# A nanobody against Klebsiella HxsD

The starting design was a 122-residue nanobody directed at HxsD, a His-Xaa-Ser system protein from Klebsiella. Nothing was measured: all structures and effects on binding are computed predictions.

Target sequence: MKKTEEFDRWERAVVFPFIRQRFEYASSACLIYHMIEQYEDIYTYLIDGEEIIKIEISRVDGGITIDNVKSVLEYMKETKKRNFQEYLKELLELSNRDDCQL

Starting nanobody: QVQLQESGGGLVQPGGSLRLSCAASGFTGYVLNMSWVRQAPGEGREWVSSIDGFTDRTYYDDSVKGRFTIARDNVKNTLYLLMDSLKSDDTAVYYCTTSISVPRRRIFSQVWGQGTQVTVSS

Co-folded model of the target and the binder:
């Protein structure tokens, strides 16, 4: 995914170290979704084309947590909307091309 | 290129109502979410409400639940914020923002409008 220079710097400085700490041997992390909620931003990442994680970042204190670790297969089963499933399949093809290297 | 333009702000008395609109143009790819964010003078930006781009599920900050309604018209590519029972604390510049993904062009971007002023005063 091609991103703004500022977002890419933030991702590399803030998000990727946290991902590497939790997933020591992961080689790729592709951002697939961003949800804005009351006190936090929730970022959904595809790890090594196999696992889906949600990274929750507090806008109050900057705390980061990982939630909802699931396989891609489980995630797609829980997603009932066909257009979102099609979007995920397109992103899976993209992640296999080393575009989201850690 | 996606551009967002807010309208519908103004001066209103406490207890009054306003409808904000956010017209989107230049759509490409997938809309992941659409949100309203507000900023009062001297304060940071405060999230108000979101609608999920795929499911249309809606989310609200606790301070606006029951008073504000987010809605979108997919035919007109327009996002709305219906504000009822307005209070002085609702005074702010209201921004529309959306997350867009274009996988084939390898683009993920957060797009912001320029904002519309809402003033609630007696």
């Amino acid at each position: 995914m091609k991103k703004t220079e500022e977002f890419d710097r933030w991702e590399r400085a803030v998000v990727f170290p946290f991902i590497r700490q939790r997933f020591e041997y992961a080689s790729s992390a592709c951002l697939i979704y961003h949800m804005i909620e009351q006190y936090e931003d929730i970022y959904t990442y595809l790890i090594d084309g196999e696992e889906i994680i949600k990274i929750e970042i507090s806008r109050v204190d900057g705390g980061i947590t990982i939630d909802n670790v699931k396989s891609v297969l489980e995630y797609m089963k829980e997603t009932k909307k066909r257009n979102f499933q099609e979007y995920l399949k397109e992103l899976l093809e993209l992640s296999n091309r080393d575009d989201c290297q850690l | 290129q996606v551009q967002l333009q807010e309208s519908g702000g103004g001066l209103v008395q406490p207890g009054g109502s306003l409808r904000l609109s956010c017209a989107a143009s230049g759509f490409t790819g997938y809309v992941l979410n659409m949100s309203w964010v507000r900023q009062a003078p001297g304060e940071g930006r405060e999230w108000v409400s979101s609608i999920d781009g795929f499911t249309d599920r809606t989310y609200y900050d606790d301070s606006v639940k029951g008073r504000f309604t987010i809605a979108r018209d997919n035919v007109k590519n327009t996002l709305y914020l219906l504000m009822d029972s307005l209070k002085s604390d609702d005074t702010a510049v209201y921004y529309c923002t959306t997350s867009i993904s274009v996988p084939r062009r390898r683009i993920f971007s957060q797009v912001w409008g320029q904002g519309t002023q809402v003033t609630v005063s007696s």

Numbering is sequential along each chain and follows no antibody scheme. The binder's Y30, L32, F54, S101 and P103, drawn from all three CDR loops, gathered around Y87 on a target helix. Along a target strand, binder N33 hydrogen-bonded to the backbone of H34, and binder D52 to Y33. In CDR3, R106 formed a salt bridge with target D99, and F108 lay against target M1 and L31. Framework W47 covered target I36 and Q38.

Each round mutated the best design so far, called the reference, and was judged against it.

## Round 1: D52A and F108Y

In this model, D52A with F108Y appeared to leave the binder far worse at binding the target. Alanine could not keep the hydrogen bond from CDR2 to target Y33, while tyrosine added a hydroxyl to a ring lying against nonpolar target M1 and L31. The variant had no reliable pose, and either mutation could have been responsible.

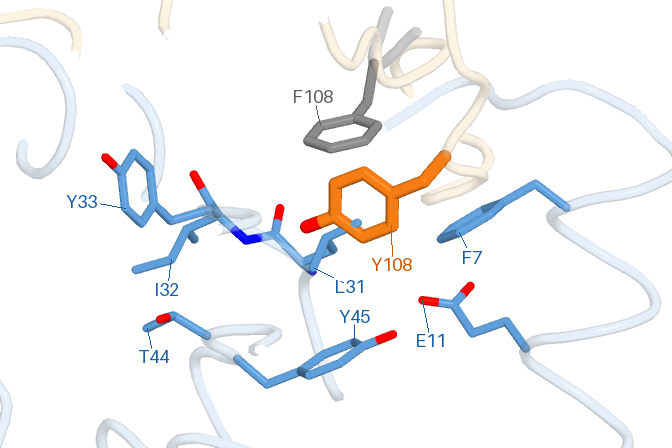
F108Y laid onto the earlier pose near target F7, L31 and Y33, with the old side chain gray, the new one orange and target residues blue. Here and below, any dashes link polar atoms that lie close in one sampled model; the description keeps to bonds found in a majority of the models.

## Round 2: N33L and R106H

Modeling suggested that, upon N33L and R106H, the binder lost affinity. Leucine in CDR1 rested against target Y33 and M35 but gave up the hydrogen bond to the H34 backbone. Histidine touched target R97, without arginine's salt bridge to D99, packing against L94 or backbone bond to K2. Both positions thus surrendered polar contacts, a plausible cost.

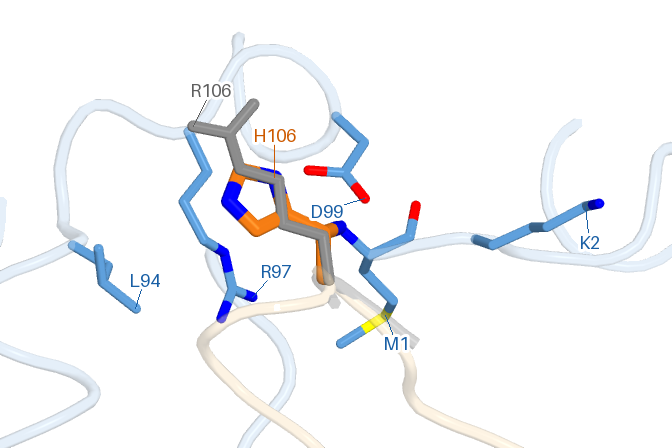
R106H beside target K2, L94, R97 and D99.

## Round 3: D52F

D52F was predicted to strongly disfavor complex formation. A bulky ring replaced the small carboxylate that had bonded to target Y33, and no dependable pose emerged. This lone substitution suggested that the site needed aspartate's hydrogen bond, its compactness or both.

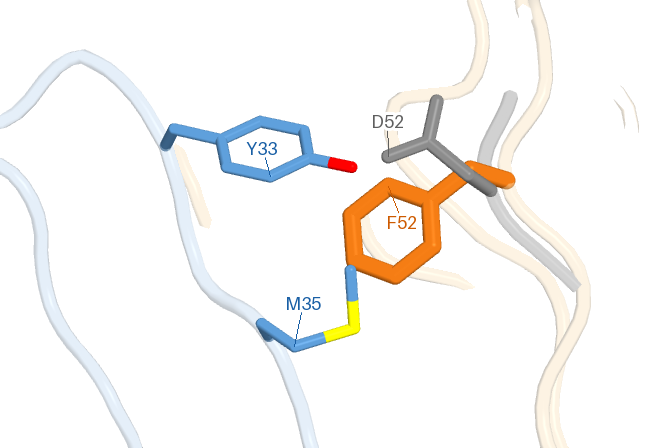
D52F laid onto the earlier pose, with target Y33 and M35.

## Round 4: I107Q and F108W

Predicted binding by the I107Q and F108W variant surpassed that of the reference. Binder I107 had only grazed target M1 and K2, and glutamine made no lasting contact. Tryptophan kept the contact with target L31 and exchanged M1 for F7, while binder N33 gained packing against target I36.

The larger ring may have helped, as may a polar residue at a little-used hydrophobic position, but the effects were not separated. Both mutations were carried forward.

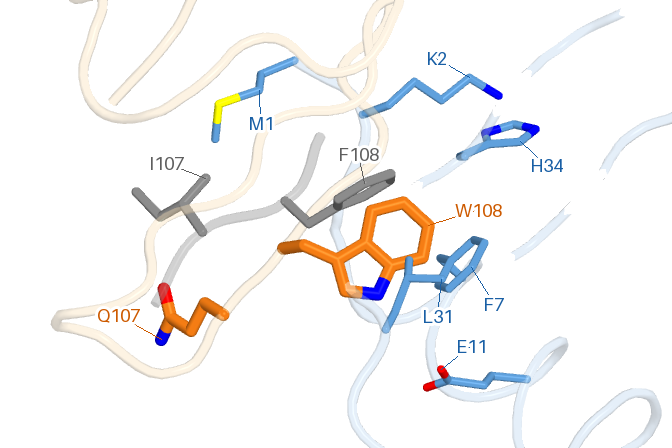
F108W and I107Q among target M1, K2, F7 and L31.

## Round 5: D52V and W108I

D52V with W108I appeared to make the modeled binder much worse at binding. Valine offered target Y33 no side-chain hydrogen bond, and isoleucine lacked the broad aromatic face that had met target F7 and L31. With no trustworthy pose, these explanations rested on the old contacts alone.

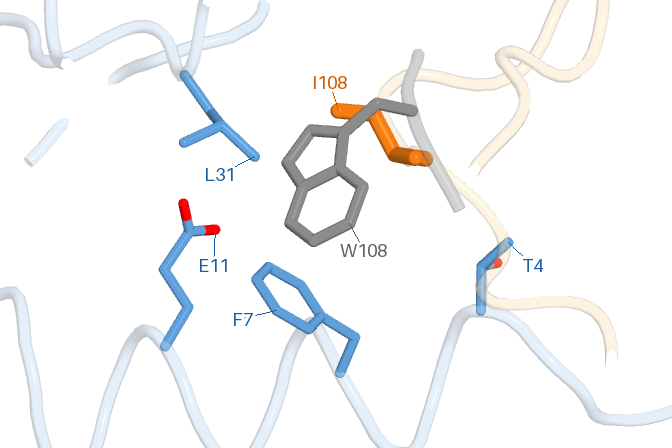
W108I laid onto the earlier pose near target F7 and L31.

## Round 6: Y30N and P103S

Modeling indicated a large loss of affinity upon Y30N and P103S. Binder Y30 had leaned on target Y87 and hydrogen-bonded to E90, while binder P103 had fitted against Y87, E90 and L91. The variant could not be placed with confidence. Smaller polar residues probably covered this helix poorly, and losing proline may also have loosened CDR3.

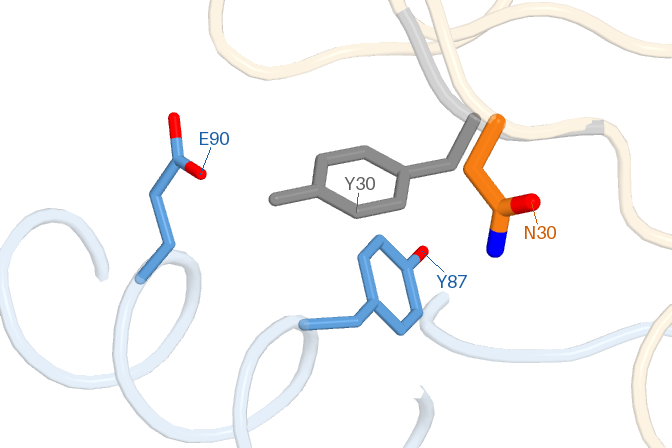
Y30N laid onto the earlier pose beside target Y87 and E90.

## Round 7: F54Q and V111Y

F54Q with V111Y likely disfavored complex formation, according to the model. Binder F54 had nestled among target Y33, N83, F84 and Y87. Glutamine kept F84 but otherwise turned to target Y75, T79 and the K80 backbone, forming hydrogen bonds. Binder Y111 merely brushed target M1, where valine had made no regular contact.

Elsewhere, binder N33 and S50 lost their packing against target I36. The new polar bonds apparently did not make up for the packing lost.

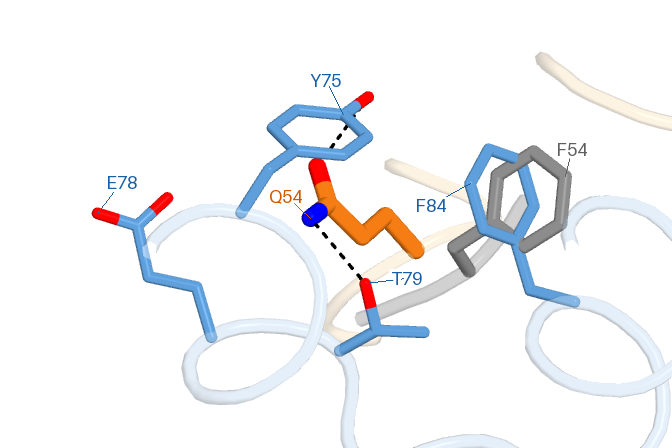
F54Q with the old binder laid onto the new pose, near target Y75, T79 and F84.

## Round 8: Y30L and D52M

Computed binding by the Y30L and D52M variant trailed far behind that of the reference, and its pose was uncertain. Both new side chains were hydrophobic and ill suited to replace the hydrogen bonds to target E90 and Y33, respectively. How much each mutation contributed remained unknown.

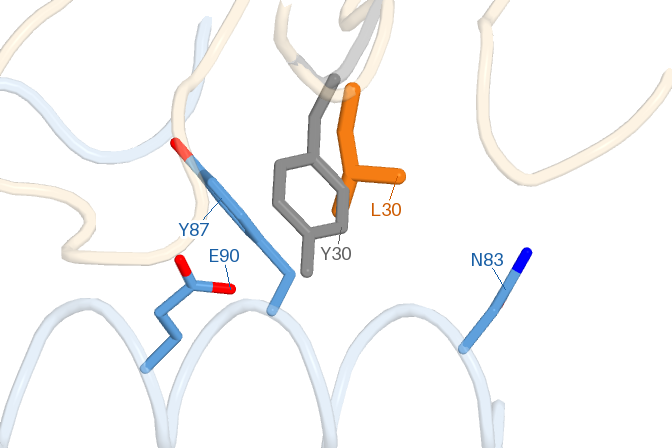
Y30L laid onto the earlier pose, with target N83, Y87 and E90.

## Round 9: L32Y and N33S

In this model, L32Y with N33S left the binder far worse at binding. In the reference, binder L32 touched target Y33 and Y87, and binder N33 bonded to target H34 and lay against I36. No convincing pose was found for the variant. Tyrosine may have been too large for its place, or serine too short to reach asparagine's partners.

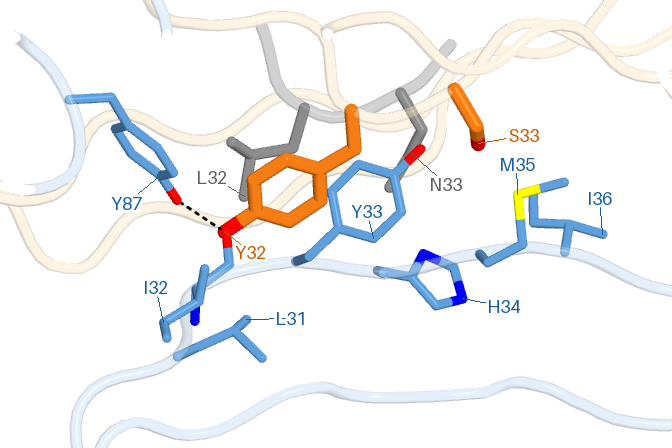
L32Y and N33S near target Y33, H34, I36 and Y87.

## Round 10: N33F

Modeling suggested that, upon N33F, the binder lost much of its affinity. The ring settled against target M35, abandoning asparagine's hydrogen bonding to H34 and its contact with I36. Binder S50 also lost target I36. As with leucine earlier, hydrophobic contact seemed a poor substitute for an amide able to pair with the strand's backbone.

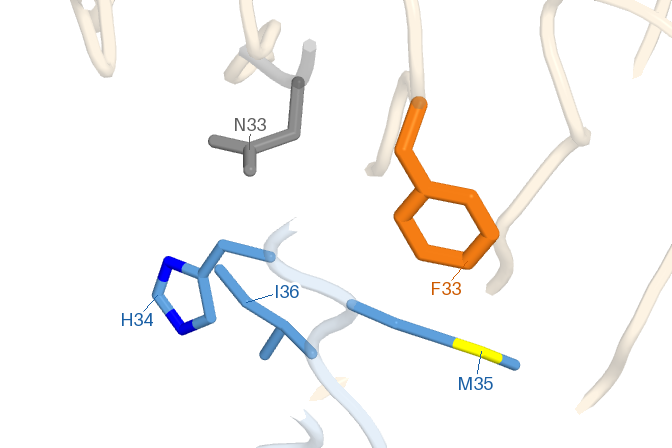
N33F alongside target H34, M35 and I36.

## Round 11: S99I and Q110I

S99I with Q110I was expected to weigh heavily against complex formation. Binder S99 had only skimmed target H34, whereas isoleucine pressed against it. Binder position 110 exchanged a faint contact with target K3 for one with F7. These modest contact changes did not explain so large a loss.

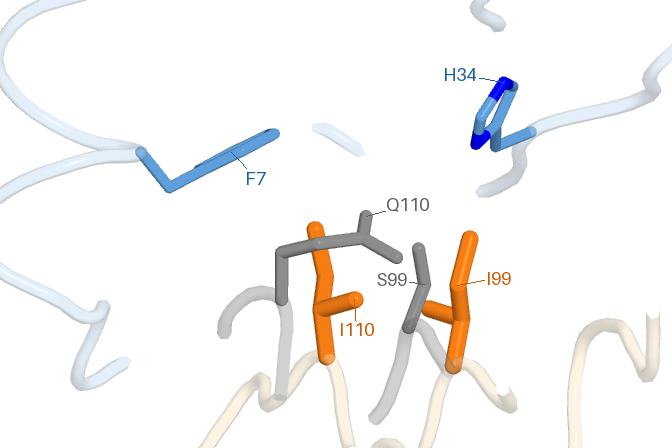
Q110I and S99I with target F7 and H34.

## Round 12: R106Q and S109E

Predicted binding by the R106Q and S109E variant resembled that of the reference. Glutamine gave up packing against target L94 and R97, but replaced the D99 salt bridge with a hydrogen bond and made a backbone bond to target K2. Binder position 109 lost only a marginal contact with target T4. A neutral partner for D99 therefore seemed tolerable, though neither mutation was kept.

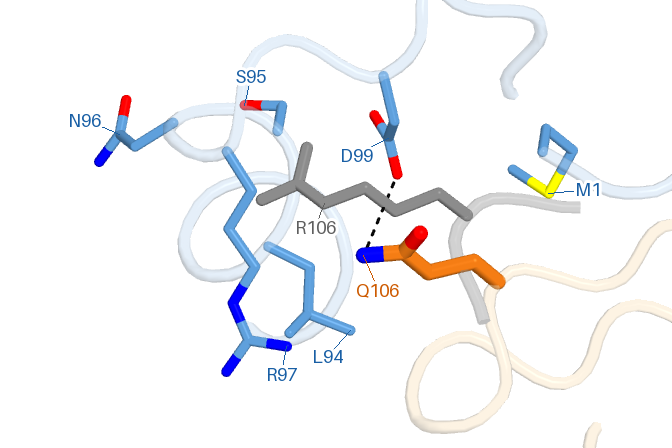
R106Q near target L94, R97 and D99.

## Round 13: N33L and S99H

N33L with S99H appeared in the model to make binding far worse, and no pose was well defined. Leucine removed the amide that bonded to target H34, while histidine put a ring where a small serine had just reached that same residue. Lost hydrogen bonding and crowding were both plausible causes.

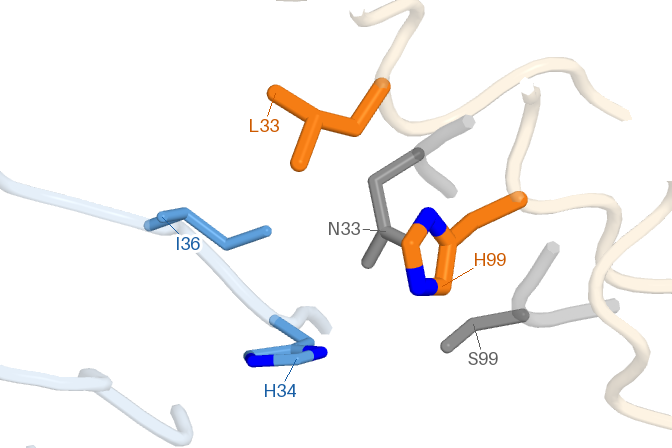
N33L and S99H beside target H34 and I36.

## Round 14: L32Y

Modeling pointed to a steep loss of affinity upon L32Y alone. Leucine had fitted against target Y33 and Y87, and the variant had no credible pose, perhaps because another aromatic ring could not be accommodated there. This mutation was enough to account for round 9, leaving the effect of N33S unresolved.

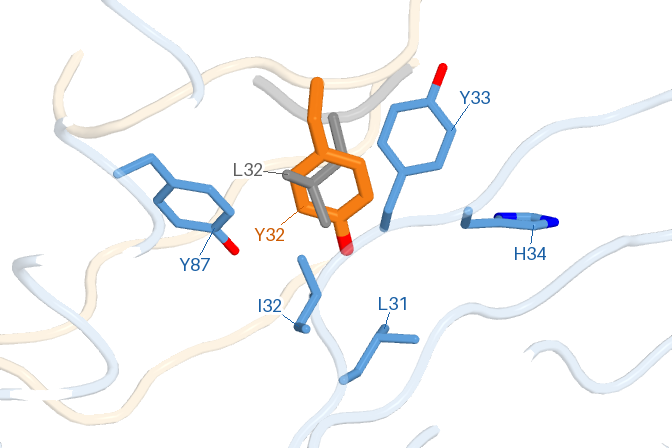
L32Y among target Y33, H34 and Y87.

## Round 15: V111I

V111I was predicted to leave complex formation essentially unaffected. Neither side chain at this CDR3 position held a persistent contact with the target, so an extra methylene presumably had little to act on. The reference kept valine.

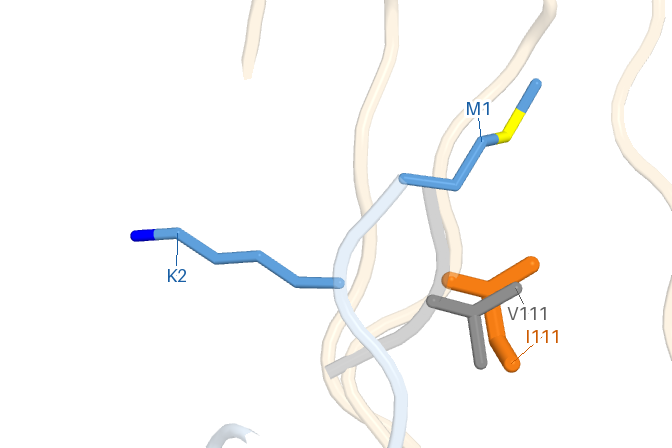
V111I with target M1 and K2.

## Round 16: Y59A and W108F

Computed binding by the Y59A and W108F variant exceeded that of the reference. Binder Y59 by then lay against target E37, and alanine preserved that contact, suggesting that the ring was dispensable. The restored phenylalanine kept target F7 and L31 and added K3.

Both mutations entered the reference, although neither could be credited alone. Tryptophan was evidently not required at binder position 108.

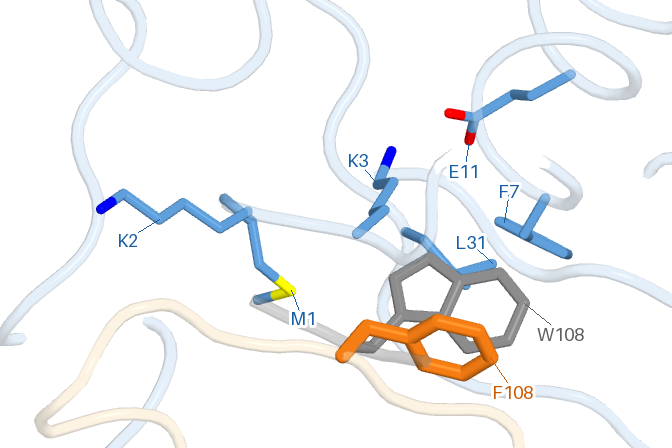
W108F near target K3, F7 and L31.

## Round 17: D52K

In this model, D52K appeared to leave the binder much worse at binding. Lysine lay along target Y33 and M35, but the hydrogen bond to Y33 disappeared, and binder contacts around target I36 and E37 rearranged. Every variant lacking aspartate here had fared badly, consistent with a need for a short hydrogen-bond acceptor.

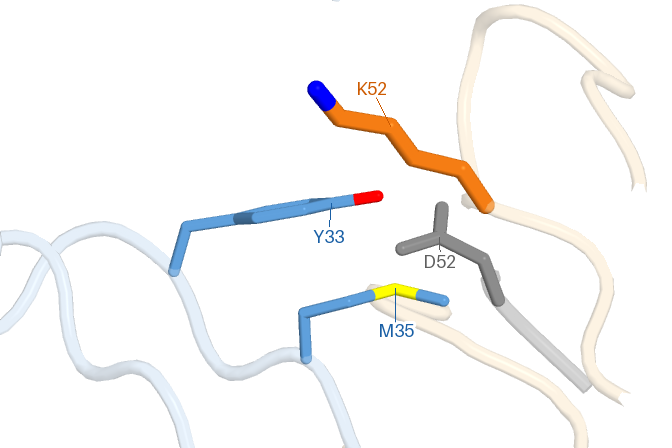
D52K beside target Y33 and M35.

## Round 18: L32V

Modeling suggested that, upon L32V, the binder gained affinity. Valine kept target Y33 and exchanged Y87 for H34. Binder D52 added packing against target Y33, and framework R45 formed a salt bridge with target E6, though it also approached the like-charged K3. Binder F108 lost target F7.

Given the opposite result with tyrosine, the shorter side chain may have let CDR1 sit more snugly against the strand. L32V was carried forward.

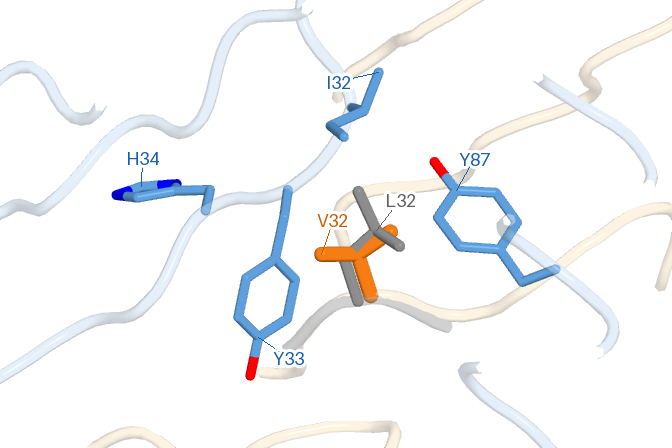
L32V among target I32, Y33, H34 and Y87.

## Round 19: S50W

S50W likely disfavored formation of the modeled complex. Serine in CDR2 had touched target I36, whereas tryptophan spread across I36, E37 and Q38 and bonded to the I36 backbone. However, binder W47 lost target Q38, and binder R45 lost its salt bridge to target E6. The large ring may have won its local contacts by displacing other parts of the binder, and it was not kept.

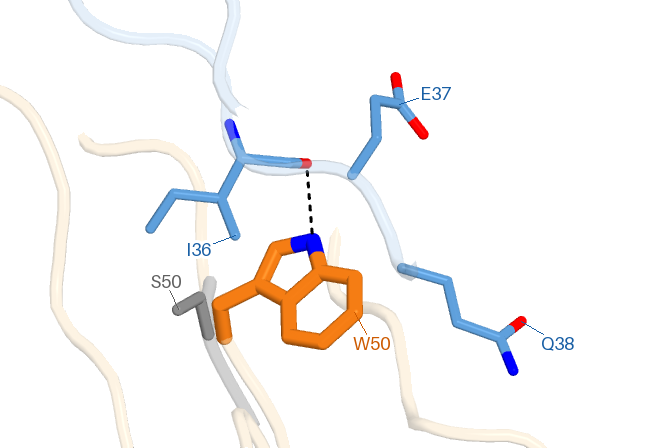
S50W against target I36, E37 and Q38.

## The resulting design

The best design was the reference from round 18, whose predicted binding was far better than that of the start. It carried L32V, Y59A and I107Q, with position 108 back at phenylalanine.

Final nanobody: QVQLQESGGGLVQPGGSLRLSCAASGFTGYVVNMSWVRQAPGEGREWVSSIDGFTDRTAYDDSVKGRFTIARDNVKNTLYLLMDSLKSDDTAVYYCTTSISVPRRRQFSQVWGQGTQVTVSS

Its confidently modeled interface retained the contacts on the target's helix and strand. Around them, binder R57 formed a salt bridge with target E37, binder D62 and K65 hydrogen-bonded to target Q38, and binder F108 rested on target L31, I32 and Y33.

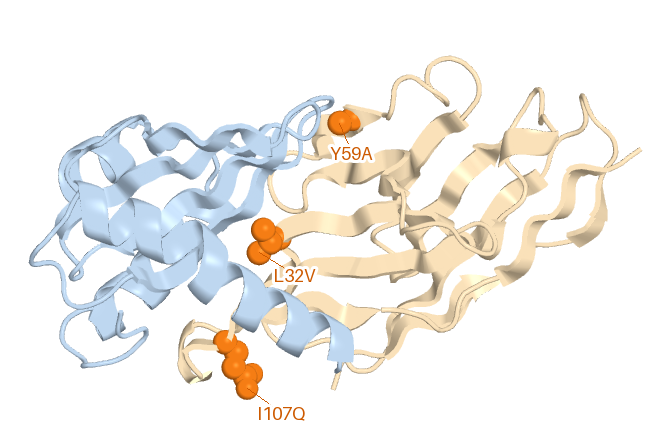
The whole final complex, with the target pale blue, the binder pale orange and side chains that differ from the start as orange spheres.

## What HxsD wants from a binder

The predictions favor compact polar partners for the target strand: aspartate at binder position 52 for target Y33, and asparagine at binder position 33 for target H34. Beside them, binder position 32 favors a small aliphatic residue, with valine ahead of leucine and tyrosine far behind. These preferences have the firmest support because single mutations tested them.

On the helix around target Y87, the predictions favor keeping the rings of binder Y30, F54 and P103. They also favor an aromatic residue at binder position 108 against target L31, and arginine or glutamine at 106 facing target D99. These conclusions rest on paired mutations, as does the acceptance of alanine at binder position 59 and glutamine at 107.

The predictions argue against bulky rings at binder positions 32 and 50, against combining isoleucines at 99 and 110, and against trading the hydrogen bonds to the strand for hydrophobic contact. Added packing does not appear to pay when it disturbs the contacts around it.